Nanobody design against a CdiI immunity protein

The binder, a nanobody, covered a largely helical surface of a CdiI immunity protein domain-containing protein from Streptomycetaceae. Exposed aromatic side chains lay there beside a row of aspartates, with loops at the margins.

Target sequence: MWPNAVANALSCFERAFNQPGRYLDASEFEAPGVGDARDDLEWAMRHLPPGAQQDLGRLITRIDEEFERRTLPDPNNIELAVFGWWWTRMRER

Starting nanobody: EVQLVESGGGLVQTGDSLRLSCAASGSVSSNNFAAWFRQAPGKQRELVARVTRSGYIGYADFAKVRFTISRDTAKQTVYLQMSSLRPEDTAVYYCAVIYKWRAYWGQGTQVTVSS

Structure prediction before any mutation:
């Protein structure tokens, strides 16, 4: 059972990925949205026991693969990479 | 529009403490992601500490024991409490937030730690 903040972040991606379309819906880029959810996954993991970190890491790998597939690089957001690569994505032009 | 102003830097001695402040104005709320970075001469800008929208906190290894990030939502201010300062902590310290998928940076505050 995941901590509430982790569970909420995972549910955010489940909801976002269940929507139809090649690219994620614009509403997922609002606040709070997929950016905030991925932040929480990245940093909450560091507060988990090693086994749970390993389990969450596998889920994050799958989330990152789908997120990249459902988004495009945003050349205007390159500087955001220092905050996390996911902030450099956009849904469509 | 978001404006950030750092303060609290200065010249101190090894072992001293400093508290940096980052006051936000404009459309910023306590929900925005906040972070502290630093840049020493000739070095790349590096993460010091961050807090996520949900309140998760992370530190660079060098900061983990000696520095504390915190947020005062009522004042729209983010702090960096620095303790046991060392000469290698000398740098310009920047606060940053992400708002509407854009980064906003303060002008920086100089911290100089003498031996």
């Amino acid at each position: 059972m995941w901590p509430n903040a982790v569970a909420n972040a995972l549910s955010c991606f489940e909801r976002a990925f269940n929507q139809p379309g090649r690219y994620l819906d614009a509403s997922e880029f609002e606040a709070p949205g997929v950016g905030d959810a991925r932040d929480d996954l990245e940093w909450a993991m560091r507060h988990l026991p090693p086994g749970a970190q390993q389990d969450l890491g596998r889920l994050i790998t799958r989330i990152d693969e789908e997120f990249e597939r459902r988004t495009l690089p945003d050349p205007n957001n390159i500087e955001l990479a220092v905050f996390g690569w996911w902030w450099t994505r956009m849904r469509e032009r | 529009e978001v404006q950030l102003v750092e303060s609290g830097g200065g010249l101190v001695q090894t072992g001293d403490s400093l508290r940096l402040s980052c006051a936000a104005s404009g459309s910023v709320s306590s929900n925005n992601f906040a972070a502290w970075f630093r840049q020493a001469p000739g070095k790349q800008r590096e993460l010091v500490a961050r807090v996520t929208r949900s309140g998760y906190i992370g530190y660079a290894d060098f900061a983990k024991v000696r520095f504390t990030i915190s947020r005062d939502t009522a004042k729209q201010t983010v702090y960096l409490q620095m303790s046991s300062l060392r000469p290698e902590d000398t740098a310009v310290y920047y606060c940053a937030v992400i708002y509407k998928w854009r980064a906003y940076w303060g002008q920086g505050t100089q911290v100089t730690v003498s031996s």

All structures and binding effects here were computed, and only experiments could confirm them. Residues were numbered sequentially along each chain, without an antibody numbering scheme. Each step made replacements in the best nanobody so far, the parent sequence, and was compared with it.

1. R102→I, in CDR3, ranked about the same as the parent sequence and was not kept. The arginine had hydrogen-bonded to target N77, whereas isoleucine found no stable partner. Binder K100 gained a salt bridge to target E30, so the lost bond may have been either dispensable or offset.

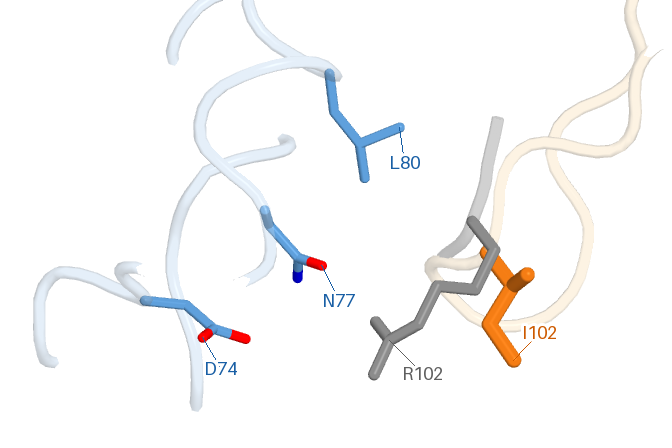
R102→I near target D74, N77 and L80, with the old side chain gray, the new one orange and target residues blue. Throughout, dashed lines are the polar contacts of just the one model drawn; only those that persist from model to model count as bonds in the text.

2. With W101→D in CDR3, predicted affinity fell. The tryptophan had lain against target F29, V34, G35 and W87 and hydrogen-bonded to the F29 backbone. Aspartate traded all this for a salt bridge to target R91, apparently poor compensation for a large ring on a nonpolar patch.

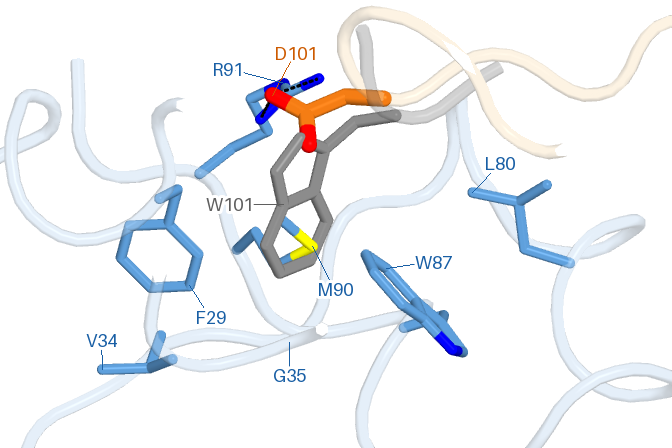
W101→D among target F29, V34, G35, W87 and R91.

3. R50→K/R53→L/I57→T, all in CDR2, left the ranking essentially unchanged. Lysine lost the arginine's salt bridge to target D39, its packing on W43 and its hydrogen bond to the F83 backbone. Meanwhile, L53 added target P32 to the existing D36 contact, and the T57 backbone bonded to target W43. Gains and losses may have cancelled, and the parent sequence stayed.

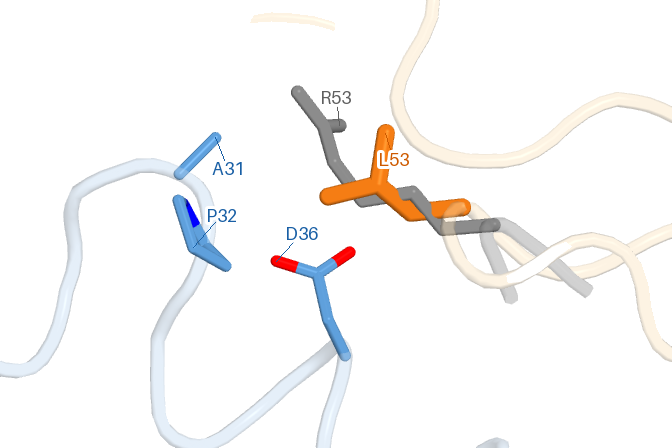
R53→L beside target A31, P32 and D36.

4. A103→T, in CDR3, was predicted to impair binding severely. Alanine had rested on target F83, while threonine touched L80 instead. In CDR2, binder R50 lost its salt bridge to target D39 and binder T52 its hydrogen bond to D40. The larger, branched side chain probably disturbed how the whole nanobody sat.

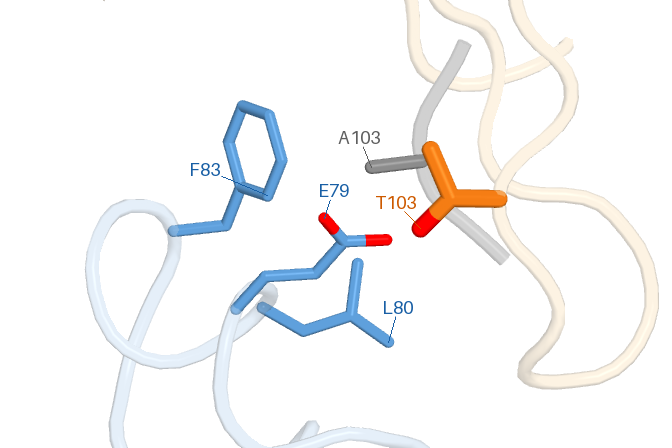
A103→T with target E79, L80 and F83.

5. S54→G, in CDR2, made no appreciable difference to predicted affinity and was not adopted. Serine had hydrogen-bonded to target D40, and glycine did so through its backbone, which plausibly made the hydroxyl expendable.

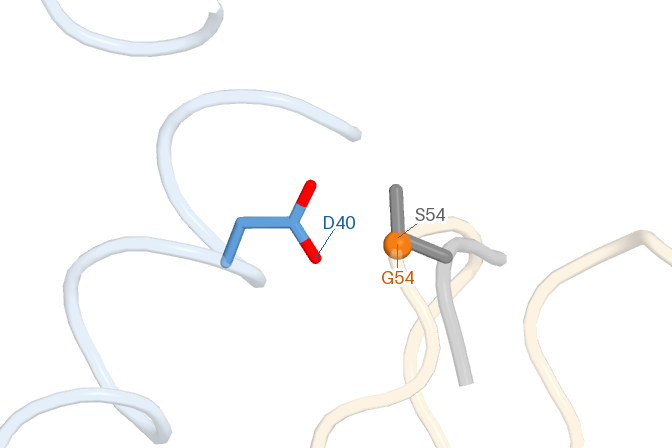
S54→G next to target D40.

6. The CDR2 variant R50→T/S54→I/Y59→F ranked far worse. T50 retained only the packing on target W43, and F59 lost a marginal contact there. I54 lay against target A5 and D40 without a hydrogen bond, and binder T52 also lost its bond to D40. Stripping polar partners from the aspartates was a likely cost, though no single replacement could be blamed.

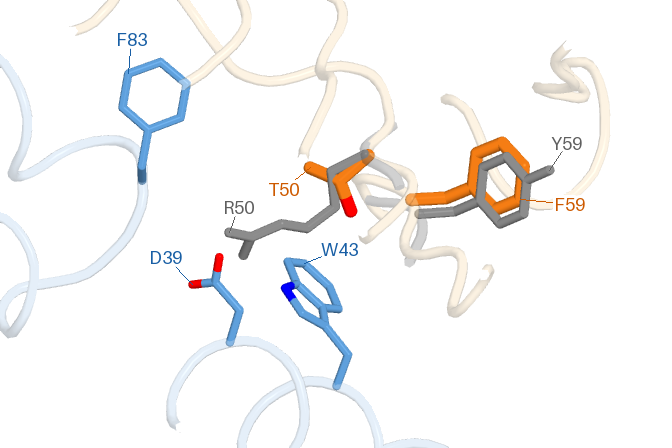
R50→T and Y59→F with target D39, W43 and F83.

7. After I98→V in CDR3, the nanobody was about as likely to bind, by the model. Valine covered target F83 and W87 as isoleucine had, suggesting that the extra carbon added little. The parent sequence was retained.

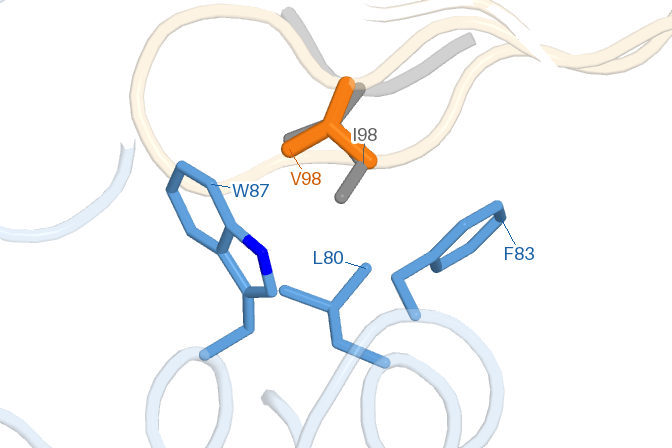
I98→V facing target L80, F83 and W87.

8. R50→F/I98→M/A103→W, spanning CDR2 and CDR3, sharply lowered predicted affinity. The model could not place this variant reliably, so its contacts could not be read. All three original residues had touched target F83. Crowding by tryptophan at 103 would agree with step 4, but remained a conjecture.

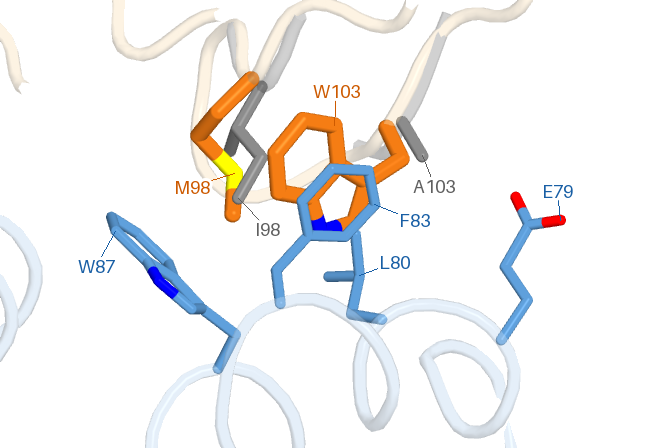
A103→W and I98→M, overlaid on the parent sequence's pose, with target E79, L80, F83 and W87.

9. S54→D was predicted to impair binding. A hydroxyl that had bonded to target D40 gave way to a carboxylate close to that same negative side chain. Since glycine had been tolerated here, charge repulsion was a likelier cause than loss of the hydroxyl. Binder W101 also shifted its hydrogen bonding from the backbone of target F29 to those of W87 and R89.

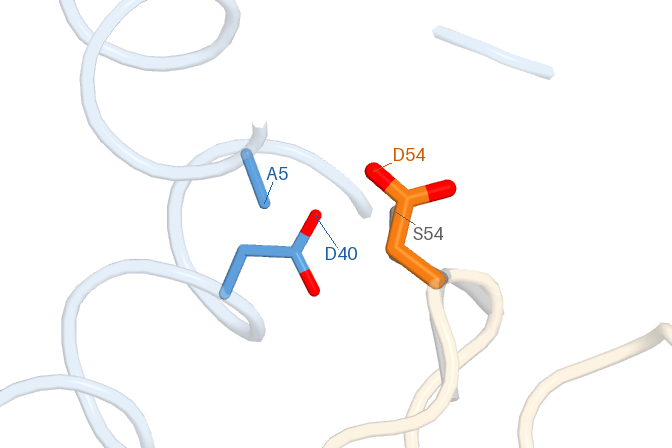
S54→D near target A5 and D40.

10. F33→V/I57→P/I98→V, one replacement in each CDR, ranked better and became the parent sequence. V33 kept the contact with target F83, the P57 backbone hydrogen-bonded to target W43, and V98 reached target L80 as well as F83 and W87. Binder A35 and R50 gained packing on F83, and A103 on L80, although some contacts with target W43 were lost. Smaller side chains may have let the nanobody settle around F83. I98→V alone had been neutral, and the other two replacements were not tested separately.

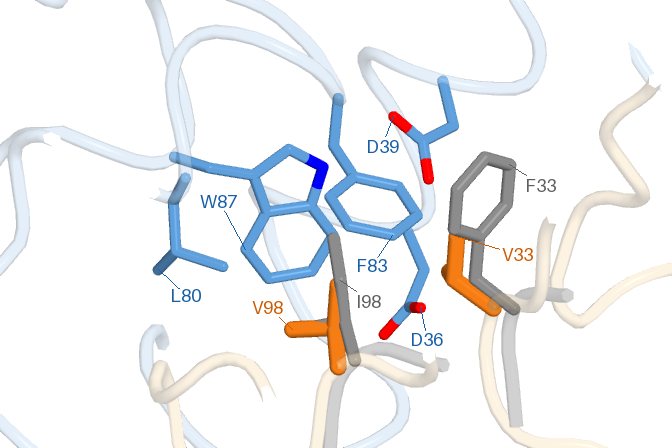
I98→V and F33→V with target D36, D39, L80, F83 and W87.

11. Predicted affinity rose with N32→S in CDR1, which was carried forward. Asparagine had made no lasting contact, but serine hydrogen-bonded to target D36 and lay against W87. Its neighbor V33 also gained contact with target D39. A short hydrogen-bond donor seemed well suited to this boundary between acidic and aromatic surfaces.

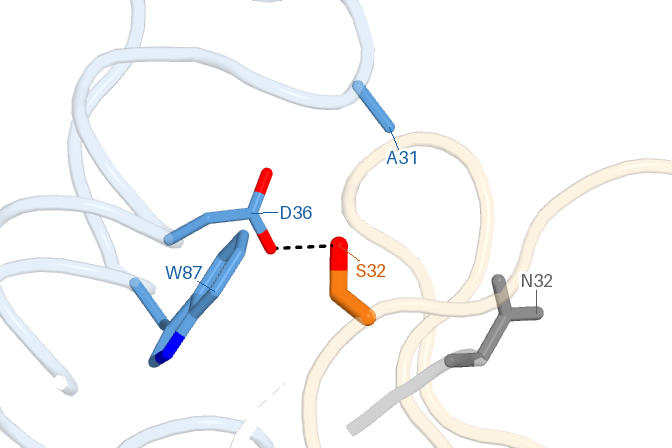
N32→S beside target A31, D36 and W87.

12. S32→R made the nanobody less likely to bind, by the model. Arginine lost both the hydrogen bond to target D36 and the packing on W87, and formed no salt bridge despite the nearby acid. Binder V33 also left target D39. With asparagine and arginine both failing to engage, fit appeared to matter more here than charge.

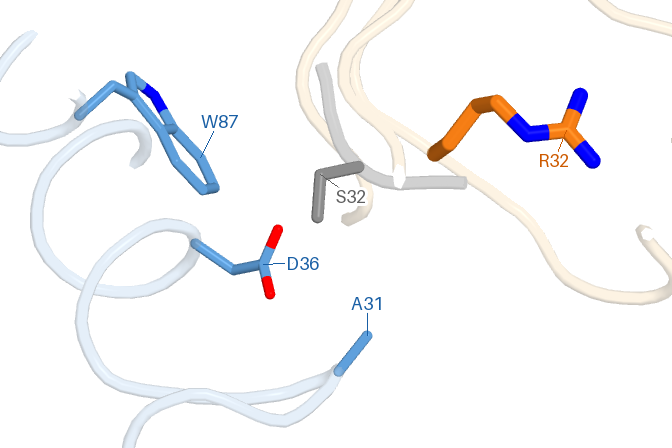
S32→R beside target A31, D36 and W87.

13. For S54→N/Y56→R/P57→I in CDR2, the ranking was much worse. N54 still bonded to target D40. However, R56 kept only W43 of the tyrosine's target partners A5, D40 and W43, and I57 lost the backbone bond to W43. Binder S32 lost its contacts too, suggesting that the combined change unsettled CDR1 as well.

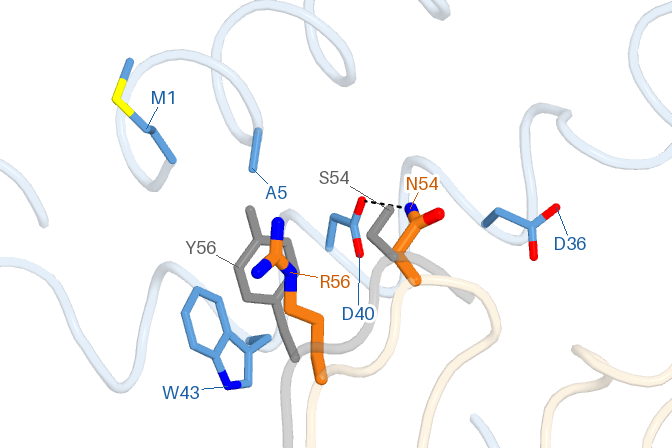
Y56→R and S54→N with target A5, D36, D40 and W43.

14. S30→G/V33→P/W101→F, in CDR1 and CDR3, brought a large fall in predicted affinity. Phenylalanine preserved the tryptophan's packing but could not donate its hydrogen bond to the target F29 backbone. G30 lost a faint contact with target A31, P33 kept W87 but left D39 and F83, and binder S32 disengaged. New salt bridges from binder R53 and K100 to target D36 and E30 did not compensate. Proline may have distorted CDR1, but its share of the loss was unknown.

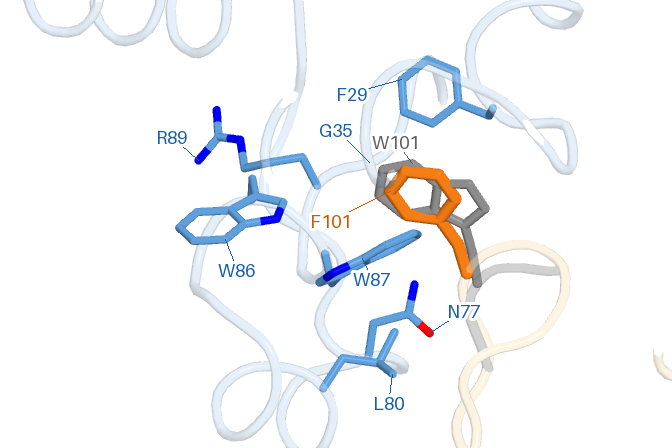
W101→F among target F29, G35, N77, W86 and W87.

15. R50→K on its own ranked roughly level with the parent sequence, which was kept. By now the arginine packed on target F83 and bonded to its backbone, with no salt bridge to D39. Lysine only grazed F83, suggesting that these contacts were not essential.

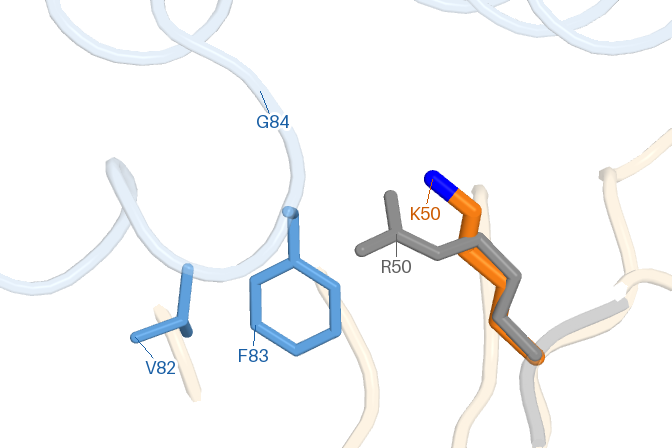
R50→K near target V82, F83 and G84.

16. R53→N/S54→G/V98→L, in CDR2 and CDR3, was predicted to impair binding greatly. N53 retained target D36 but lost A31 and P32, G54 no longer bonded to target D40, and L98 lost target L80. Binder S32 again lost its contacts. S54→G had been neutral in an earlier parent sequence, so the other replacements or the combination were more likely responsible.

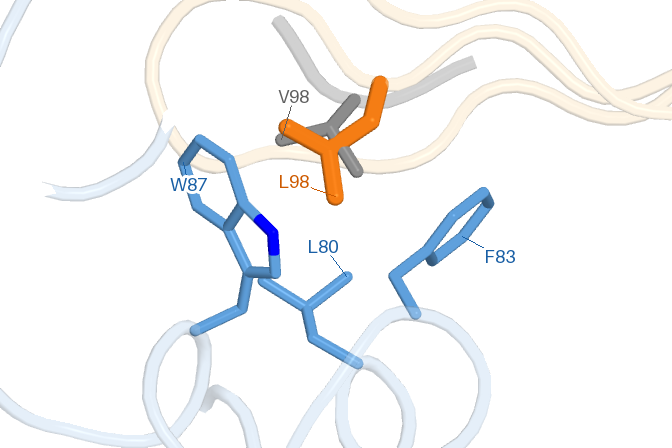
V98→L facing target L80, F83 and W87.

The best design was that of step 11, carrying N32→S/F33→V/I57→P/I98→V. It ranked far better than the start, and its interface was predicted with confidence.

Final nanobody: EVQLVESGGGLVQTGDSLRLSCAASGSVSSNSVAAWFRQAPGKQRELVARVTRSGYPGYADFAKVRFTISRDTAKQTVYLQMSSLRPEDTAVYYCAVVYKWRAYWGQGTQVTVSS

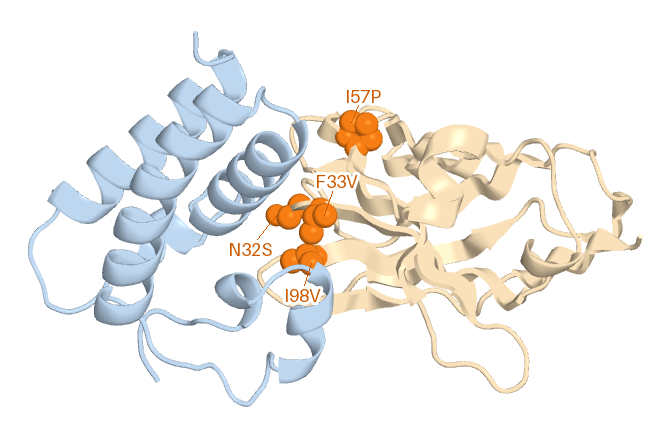
The final complex, with the target pale blue, the binder pale orange and side chains that differ from the start as orange spheres.

The predictions favored compact nonpolar side chains around target L80, F83 and W87: valines at binder positions 33 and 98 and alanines at 96 and 103, with framework F37 on target V82 and F83. Tryptophan was favored at binder 101, covering target F29, V34, G35 and W87. Along the acidic helix, the model preferred small hydrogen-bond donors, with binder S32 facing D36 and binder T52 and S54 facing D40. Binder Y56 and the P57 backbone held target W43.

Lysine at binder 50, glycine at 54 and isoleucine at 102 were each tolerated when tried alone. The predictions argued against aspartate at 54 or 101, a long side chain at 32, and added bulk at 103. New salt bridges did not rescue variants that had lost close packing and hydrogen bonds.